# Worked predictions: a minibinder against a DUF424 domain protein

The target is a DUF424 domain-containing protein from Candidatus Micrarchaeota; the sequence used may be one domain of it. The binder is a 92-residue minibinder. Every structure and outcome here is a computed estimate from a prediction model, not a laboratory measurement.

Target sequence: MSLYLKVHENKEGRVIAVCDGDLIGKVLTDGNAHMDLDRYRGFYVGKEVEDGEVKKELTTFSSINMVGKHAVGIALEMGLANKQDVMYIKNIPYIQIYKI

Starting design: MRKLTKKQLEVVKLMKEQVLEQIKQGAKEAIVIVPAKINGKEREETYVILIPEGITEKQIEEKLKQVIRIEAALAEEFGSLPAGSKIVILNN

The starting design sits on the target with two elements. Along its helix 2, Gln66, Ile70, Glu71, Leu74 and Phe78 face the target's Glu12, Tyr98, His8, Val15 and Phe43. Its strand 2 runs beside the target's edge strand, where binder Val48 and Leu50 pair through their backbones with target Gln96, Tyr98 and Ile100. One awkward spot is binder Glu29, whose negative charge lies near target Asp85.

Each variant below changes the working design, the best so far. A variant that scores above it takes its place; otherwise the working design stays.

## 1. Lys86Tyr with Asn91Asp

What happens when strand 3 trades a lysine for an aromatic ring, and a nearby loop asparagine becomes an acid?

Prediction: the variant scores level with the working design, which stays. Lys86 only grazes target Tyr94. Tyr86 reaches target Asn65 and Gln96, and its backbone hydrogen-bonds to Gln96. Residue 91 has no lasting contact either way. The added contacts bring no predicted gain, and nothing in them explains why.

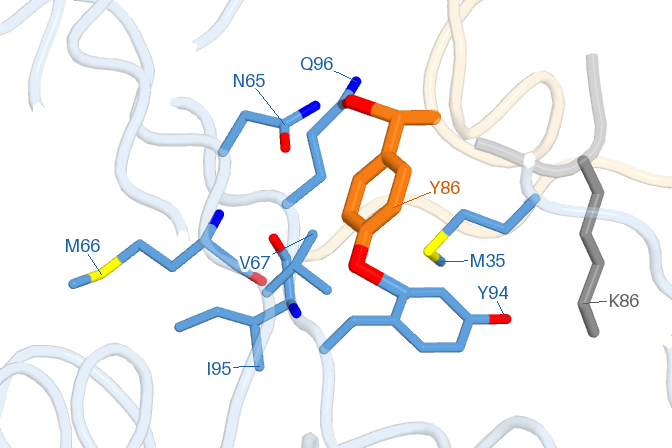
Close-up of Lys86Tyr near target Asn65, Tyr94 and Gln96, with the old side chain gray, the new one orange and the target's residues blue. Here and below, any dashes link polar atoms that lie close in one sampled model; a bond that most other predictions lack is treated as absent in the text.

## 2. Gln66Asn with Phe78His

Both swaps are on helix 2: one shortens an amide, the other replaces a phenyl ring with a more polar one. Does the helix still hold?

Prediction: predicted affinity is essentially unchanged, and the working design stays. Asn66 keeps the side-chain hydrogen bond to the backbone of target Glu12. Phe78 lies against target His8, Gly42 and Phe43; His78 keeps His8 and Phe43 and adds a hydrogen bond to His8. That bond may offset the lost greasy surface.

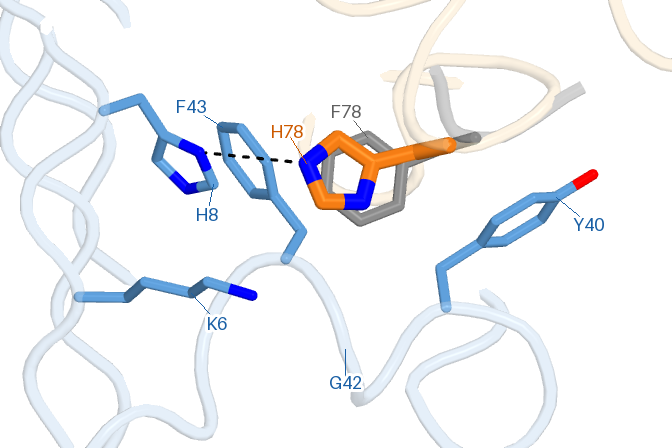
Close-up of Phe78His beside target His8, Gly42 and Phe43.

## 3. Leu9Lys with Ile89Asn

Helix 1 gains a charge and strand 3 loses a greasy side chain. Does the interface notice?

Prediction: this one ties with the working design, which is kept. Neither position touches the target steadily before or after the swaps, so a flat result is unsurprising.

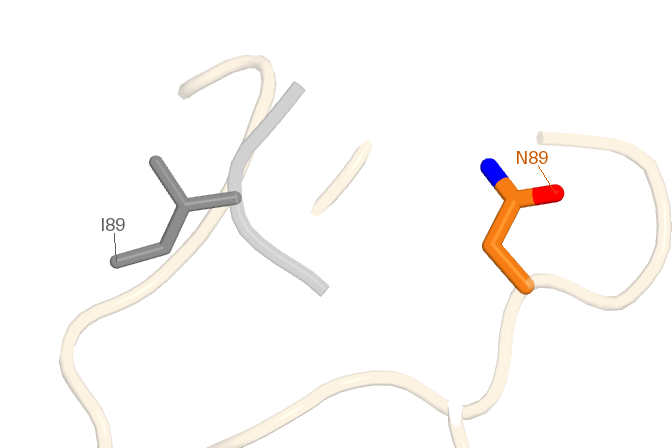
Close-up of Ile89Asn, with no target residue close enough to be drawn.

## 4. Lys63Met with Gln66Tyr

Two helix 2 residues become bulkier or greasier near target Ile100 and Glu12. Is more surface better?

Prediction: the variant underperforms the working design in silico and is dropped. Met63 still meets target Ile100. Tyr66 keeps the bond to the Glu12 backbone, adds one to target Ser62, and touches Glu12 and Ile100. But the pose shifts: binder Tyr47 leaves target Tyr98, Val48 loses its backbone pairing there, and Ile49 leaves Ile100. The larger ring may push strand 2 out of place, though Lys63Met could contribute.

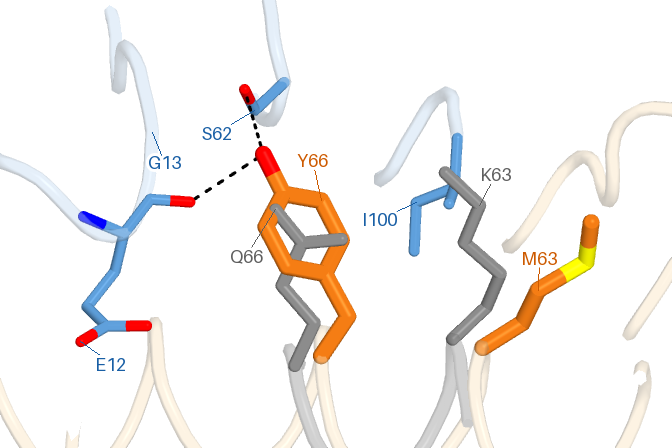
Close-up of Gln66Tyr and Lys63Met near target Glu12, Ser62 and Ile100.

## 5. Ile51Leu with Leu74Lys

Residue 51 is in a loop; residue 74 is in the middle of the helix 2 face. Can a lysine replace that leucine?

Prediction: predicted affinity falls sharply, so the working design stays. Leu74 fills a spot formed by target His8, Val15 and Phe43, while Ile51 only grazes Ile100. The model gives no trustworthy placement for the variant, so its new contacts can't be read. A likely reason is that a charged lysine suits this largely greasy spot poorly.

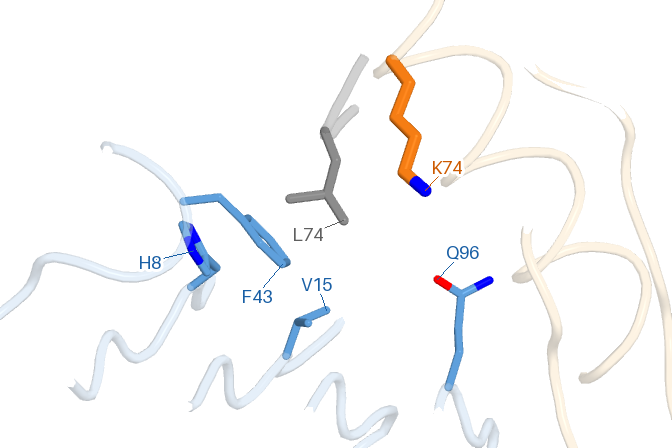
Close-up of Leu74Lys against target His8, Val15 and Phe43.

## 6. Ile49Val with Gly84Asn

Strand 2 loses one methylene, and a loop glycine gains a side chain. Does either matter?

Prediction: the score holds steady, and the working design remains. Val49 still rests on target Ile100, as Ile49 does. Gly84's slight contact with target Tyr94 and Gln96 disappears. The small trim keeps the greasy character at 49, which fits the flat result.

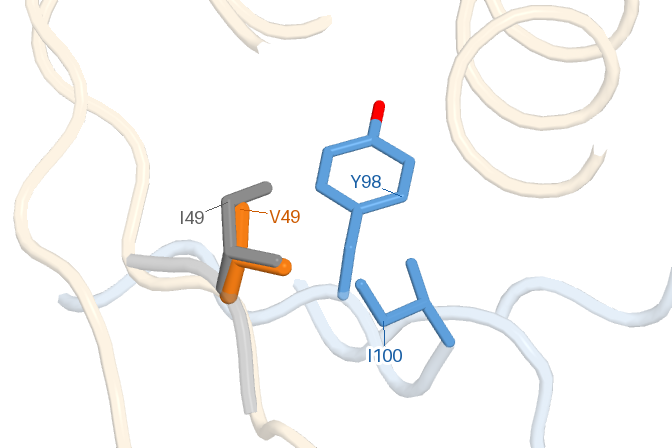
Close-up of Ile49Val near target Tyr98 and Ile100.

## 7. Glu29Tyr with Leu74Arg

One swap removes the acid near target Asp85; the other puts arginine at 74. Which effect wins?

Prediction: the pair scores far below the working design and goes no further. Tyr29 sheds the like-charge clash and hydrogen-bonds to target Asn82. Arg74 keeps Phe43 and gains a bond to Gln96, but loses His8 and Val15. As with lysine, a positive charge probably fits poorly where leucine sat, although neither variant tests position 74 alone.

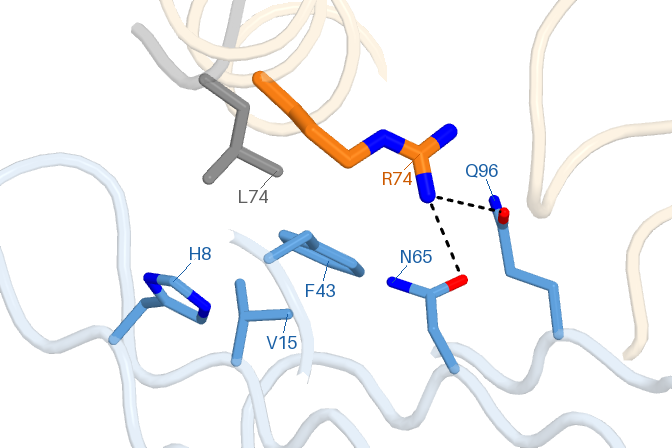
Close-up of Leu74Arg near target His8, Val15, Phe43 and Gln96.

## 8. Ile38Glu with Leu50Met

Strand 1 takes an acid at a position away from the target, and strand 2 takes a longer, more flexible side chain. What changes?

Prediction: the variant outperforms the working design in silico and replaces it, so both swaps carry forward. Leu50 touches target Ile97 and Lys99; Met50 keeps both, adds Phe61, and retains the backbone pairing with Tyr98 and Ile100. Residue 38 makes no steady contact. Met50's extra reach may help, but the two swaps are not separated.

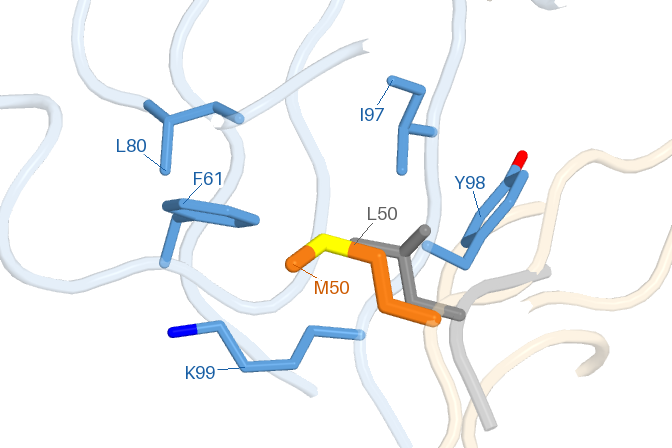
Close-up of Leu50Met near target Phe61, Ile97 and Lys99.

## 9. Lys63Gly with Ile70Met

Helix 2 loses one side chain altogether and exchanges one greasy residue for another. Does it cope?

Prediction: predicted affinity stays about where it was, and the working design is kept. Gly63 has only a faint contact with target Ile100, but binder Gln66 and Val67 move onto that residue. Ile70 touches target Glu12 and Gly13; Met70 touches Glu12, Ser62 and Tyr98. Greasy contact at 70 survives in a new form.

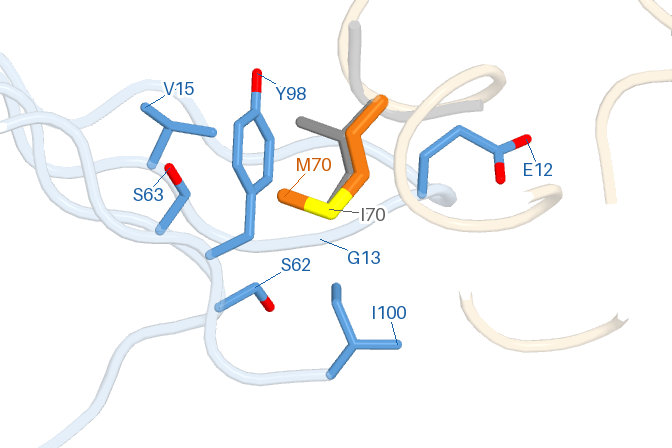
Close-up of Ile70Met near target Glu12, Gly13, Ser62 and Tyr98.

## 10. Met1Asn with Glu71Phe

The binder's first residue turns polar, while a helix 2 acid becomes an aromatic ring beside target Tyr98. Would ring against ring be an improvement?

Prediction: the variant falls far below the working design, which remains. Glu71 both touches Tyr98 and hydrogen-bonds to it; Phe71 keeps the touch but cannot make the bond. Residue 1 stays at the edge, near Glu12. Loss of the bond is a plausible cause, not an isolated one.

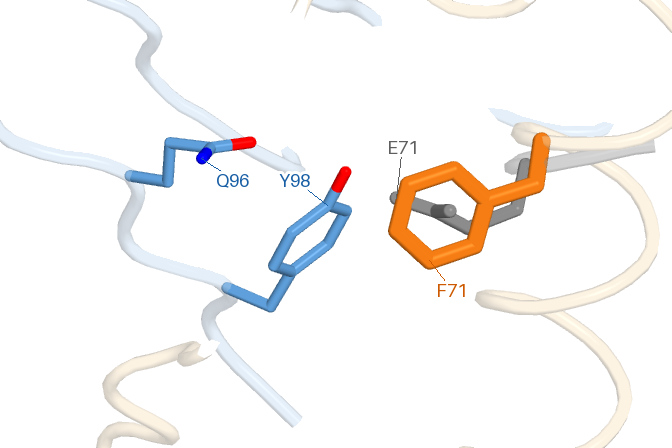
Close-up of Glu71Phe near target Gln96 and Tyr98.

## 11. Ile49Glu with Ile70Thr

Two isoleucines give way, one to a charge and one to a small polar residue. Can the interface spare them?

Prediction: predicted affinity drops steeply, and the swaps are discarded. Ile49 rests on target Ile100, but Glu49 has no steady contact. Thr70 trades Glu12 and Gly13 for Tyr98. A charge beside greasy Ile100 is a likely problem, though Thr70 may share the blame.

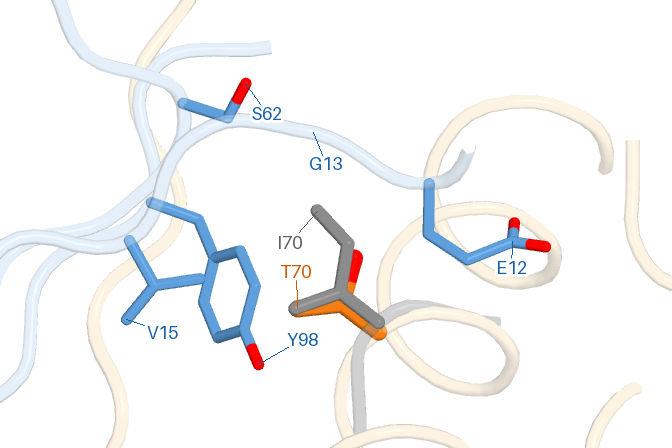
Close-up of Ile70Thr near target Glu12, Gly13 and Tyr98.

## 12. Ile70Val with Pro82Thr

Position 70 changes again, this time to valine, together with a loop proline. How does the variant compare?

Prediction: it matches the working design without passing it, so nothing carries forward. Val70 keeps target Glu12 and exchanges Gly13 for Tyr98. Pro82 has a marginal contact with Asn65, whereas Thr82 lies against Tyr40. Valine remains greasy, consistent with the small effect.

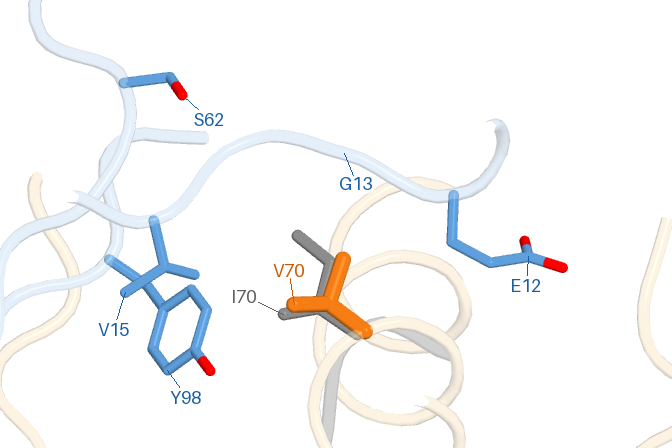
Close-up of Ile70Val near target Glu12, Gly13 and Tyr98.

## 13. Met50Trp with Ile70Leu

Strand 2 receives the largest side chain available, and position 70 receives leucine. Does the added surface pay?

Prediction: the variant scores below the working design and is set aside. Trp50 keeps target Phe61, Ile97 and Lys99 and adds Leu80; Leu70 adds Val15 to Glu12 and Gly13. Elsewhere, binder Leu81 leaves Tyr40 and Ile87 leaves Met35. Tryptophan's bulk may force that shift.

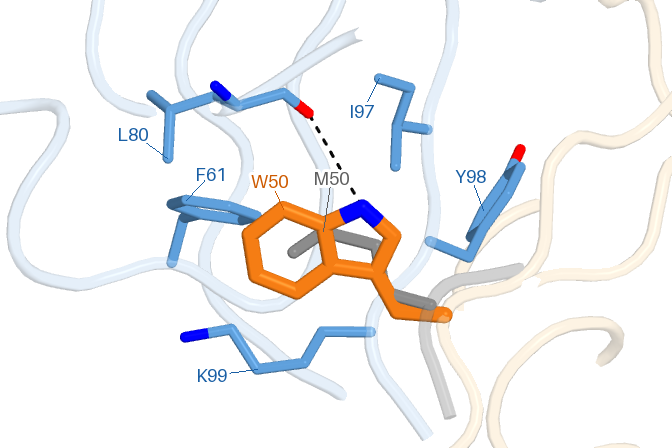
Close-up of Met50Trp near target Phe61, Leu80, Ile97 and Lys99.

## 14. Val48Asn with Val67Glu

Two valines facing the target, on strand 2 and helix 2, become polar and charged. What is the cost?

Prediction: the variant underperforms by a wide margin in silico, and the working design stands. Asn48 keeps backbone pairing and its contact with target Ile97 but leaves Asp85. Glu67 still touches Tyr98 and adds Ser62. Contacts persist, so the likelier trouble is polarity where greasy side chains sat; the share of each swap is unknown.

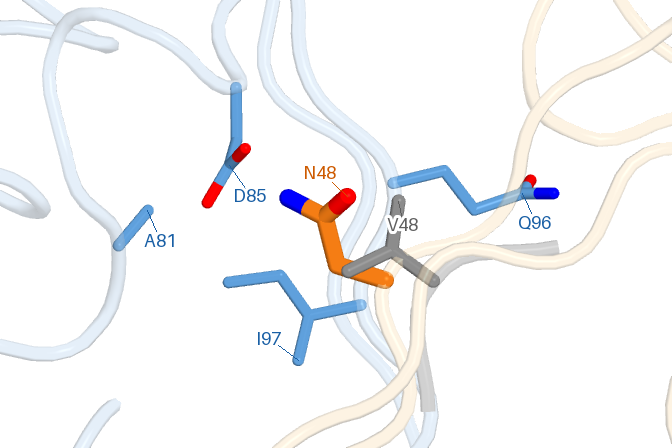
Close-up of Val48Asn near target Asp85, Gln96 and Ile97.

## 15. Met50Phe with Ile87Phe

Both strands that carry these residues gain a phenyl ring. Does either ring find a place?

Prediction: predicted affinity falls, and the working design is retained. Phe50 keeps target Ile97 and Lys99 but loses Phe61. Phe87 loses the contact Ile87 makes with Met35. Rigid rings may fit less well than the flexible or smaller originals.

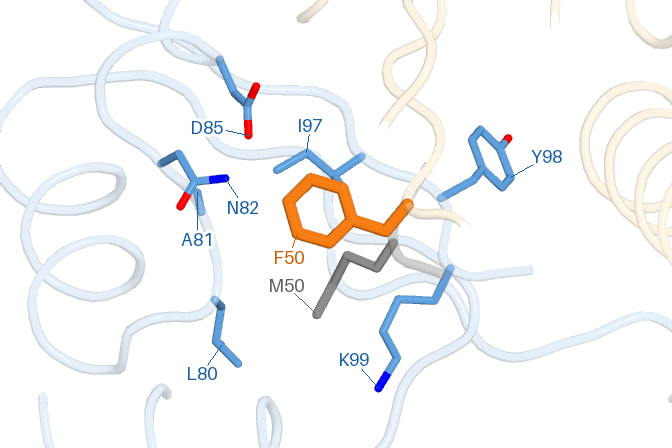
Close-up of Met50Phe near target Ile97, Tyr98 and Lys99.

## 16. Glu71Pro with Phe78Tyr

Helix 2 receives a proline at 71 and a hydroxyl at 78. Can it absorb both?

Prediction: the variant lands far below the working design, which stays. Pro71 loses the hydrogen bond to target Tyr98 and nearly all contact with it. Tyr78 keeps His8, Gly42 and Phe43 and adds a bond to Lys6. Proline, which fits poorly inside helices, is the likelier culprit.

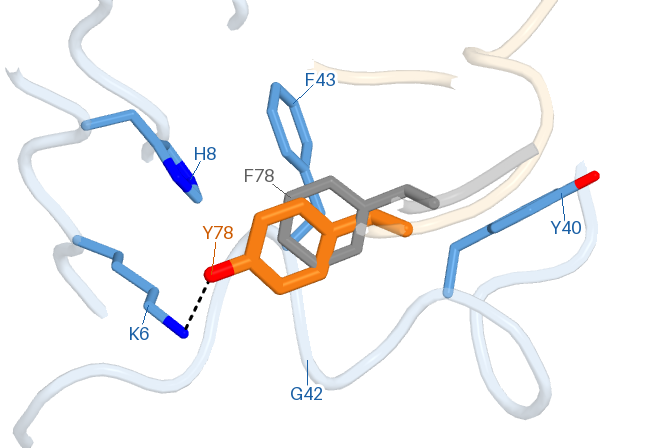
Close-up of Phe78Tyr near target Lys6, His8, Gly42 and Phe43.

## 17. Lys63Gly with Ile70Gln

This repeats the glycine of variant 9 but puts glutamine at 70 instead of methionine. What does the comparison show?

Prediction: this variant scores below the working design and is rejected. Gln70 touches target Glu12 and Tyr98, and its side chain hydrogen-bonds to the Glu12 backbone. Since Lys63Gly is shared and the methionine version held level, glutamine is predicted to be worse than methionine here. The extra bond apparently doesn't repay the lost greasiness.

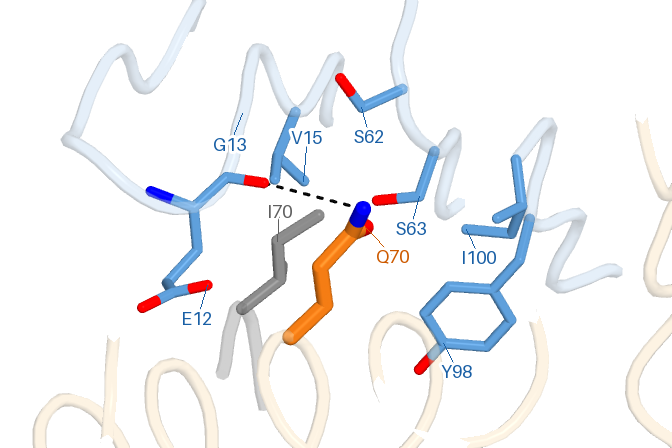
Close-up of Ile70Gln near target Glu12, Gly13, Ser62 and Tyr98.

## 18. Ile31Thr with Ile55Val

Strand 1 turns more polar, and a loop isoleucine is trimmed slightly. Are these mild changes?

Prediction: no, predicted affinity falls by a large margin, and the working design stays. Ile55 touches target Ile100, but Val55 doesn't reach it steadily. Ile31 only grazes the target beforehand, and Thr31 makes no steady contact. The lost contact seems too small to explain the whole drop.

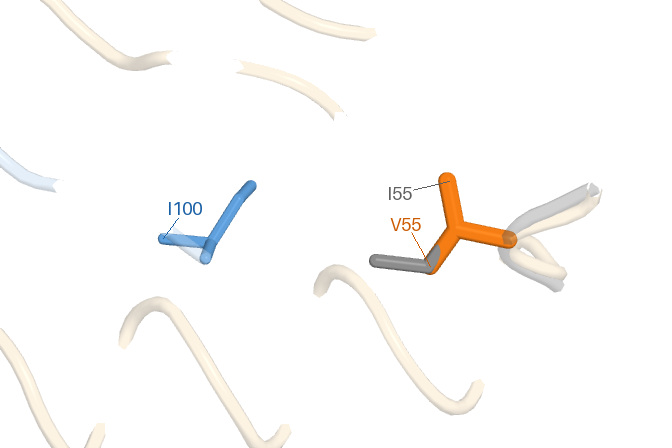
Close-up of Ile55Val near target Ile100.

## 19. Arg69Asn with Leu81Pro

Helix 2 gives up a positive charge near target Glu12, and a loop leucine becomes proline. What follows?

Prediction: the variant outperforms the working design in silico and takes its place with both swaps. Asn69 still touches Glu12. Pro81 gives up Leu81's hold on Tyr40 and Phe43 for faint contact with Tyr40 and Gln96. The pose shifts: Met1 meets Glu12, Lys63 hydrogen-bonds to the Ile100 backbone, and Gln66 reaches Ile100. The direct contacts don't explain the gain, and the swaps aren't separated.

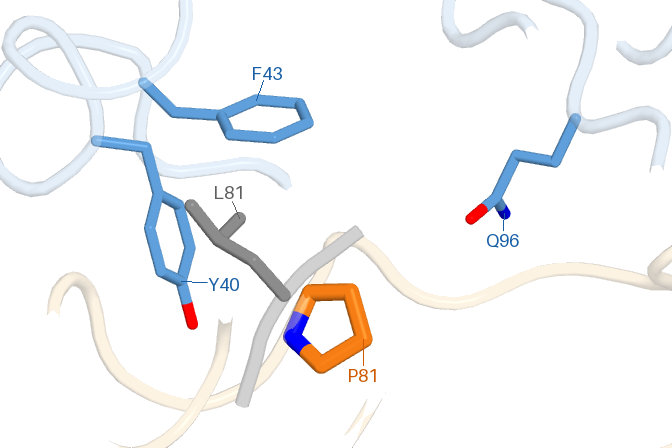
Close-up of Leu81Pro near target Tyr40, Phe43 and Gln96.

## The best design and what this target wants

The best design carries Ile38Glu, Leu50Met, Arg69Asn and Leu81Pro, and scores far above the starting design.

Final design: MRKLTKKQLEVVKLMKEQVLEQIKQGAKEAIVIVPAKENGKEREETYVIMIPEGITEKQIEEKLKQVINIEAALAEEFGSPPAGSKIVILNN

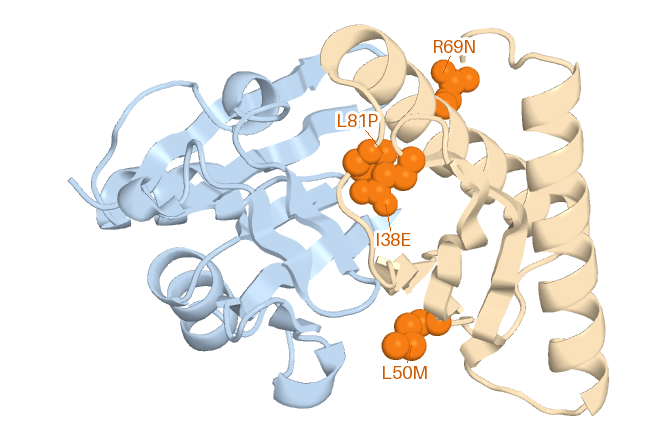
The whole final complex, with the target pale blue, the binder pale orange and the side chains that differ from the start shown as orange spheres.

In its predicted pose, helix 2 still holds the target, but strand 3 now does the edge pairing: Ile87 and Ile89 bond through their backbones to target Gln96, Tyr98 and Ile100. Lessons from strand 2, and from Ile89Asn, therefore belong to earlier poses and need rechecking in this one.

The predictions favor a greasy, uncharged side chain at 74, facing His8, Val15 and Phe43; both variants with a positive charge there score far lower. At 70, isoleucine, valine and methionine are all tolerated, glutamine is worse than methionine, and threonine is doubtful. Position 71 favors glutamate, which can bond to Tyr98. Position 78 favors an aromatic ring against His8 and Phe43, with histidine tolerated and tyrosine unresolved. At 66, a modest amide that reaches the Glu12 backbone does better than the tyrosine variant.

The things to avoid are charge against the greasy patches, proline within helix 2, and bulk added merely to gain contact. Most swaps came in pairs, so these remain predicted tendencies, each worth testing alone.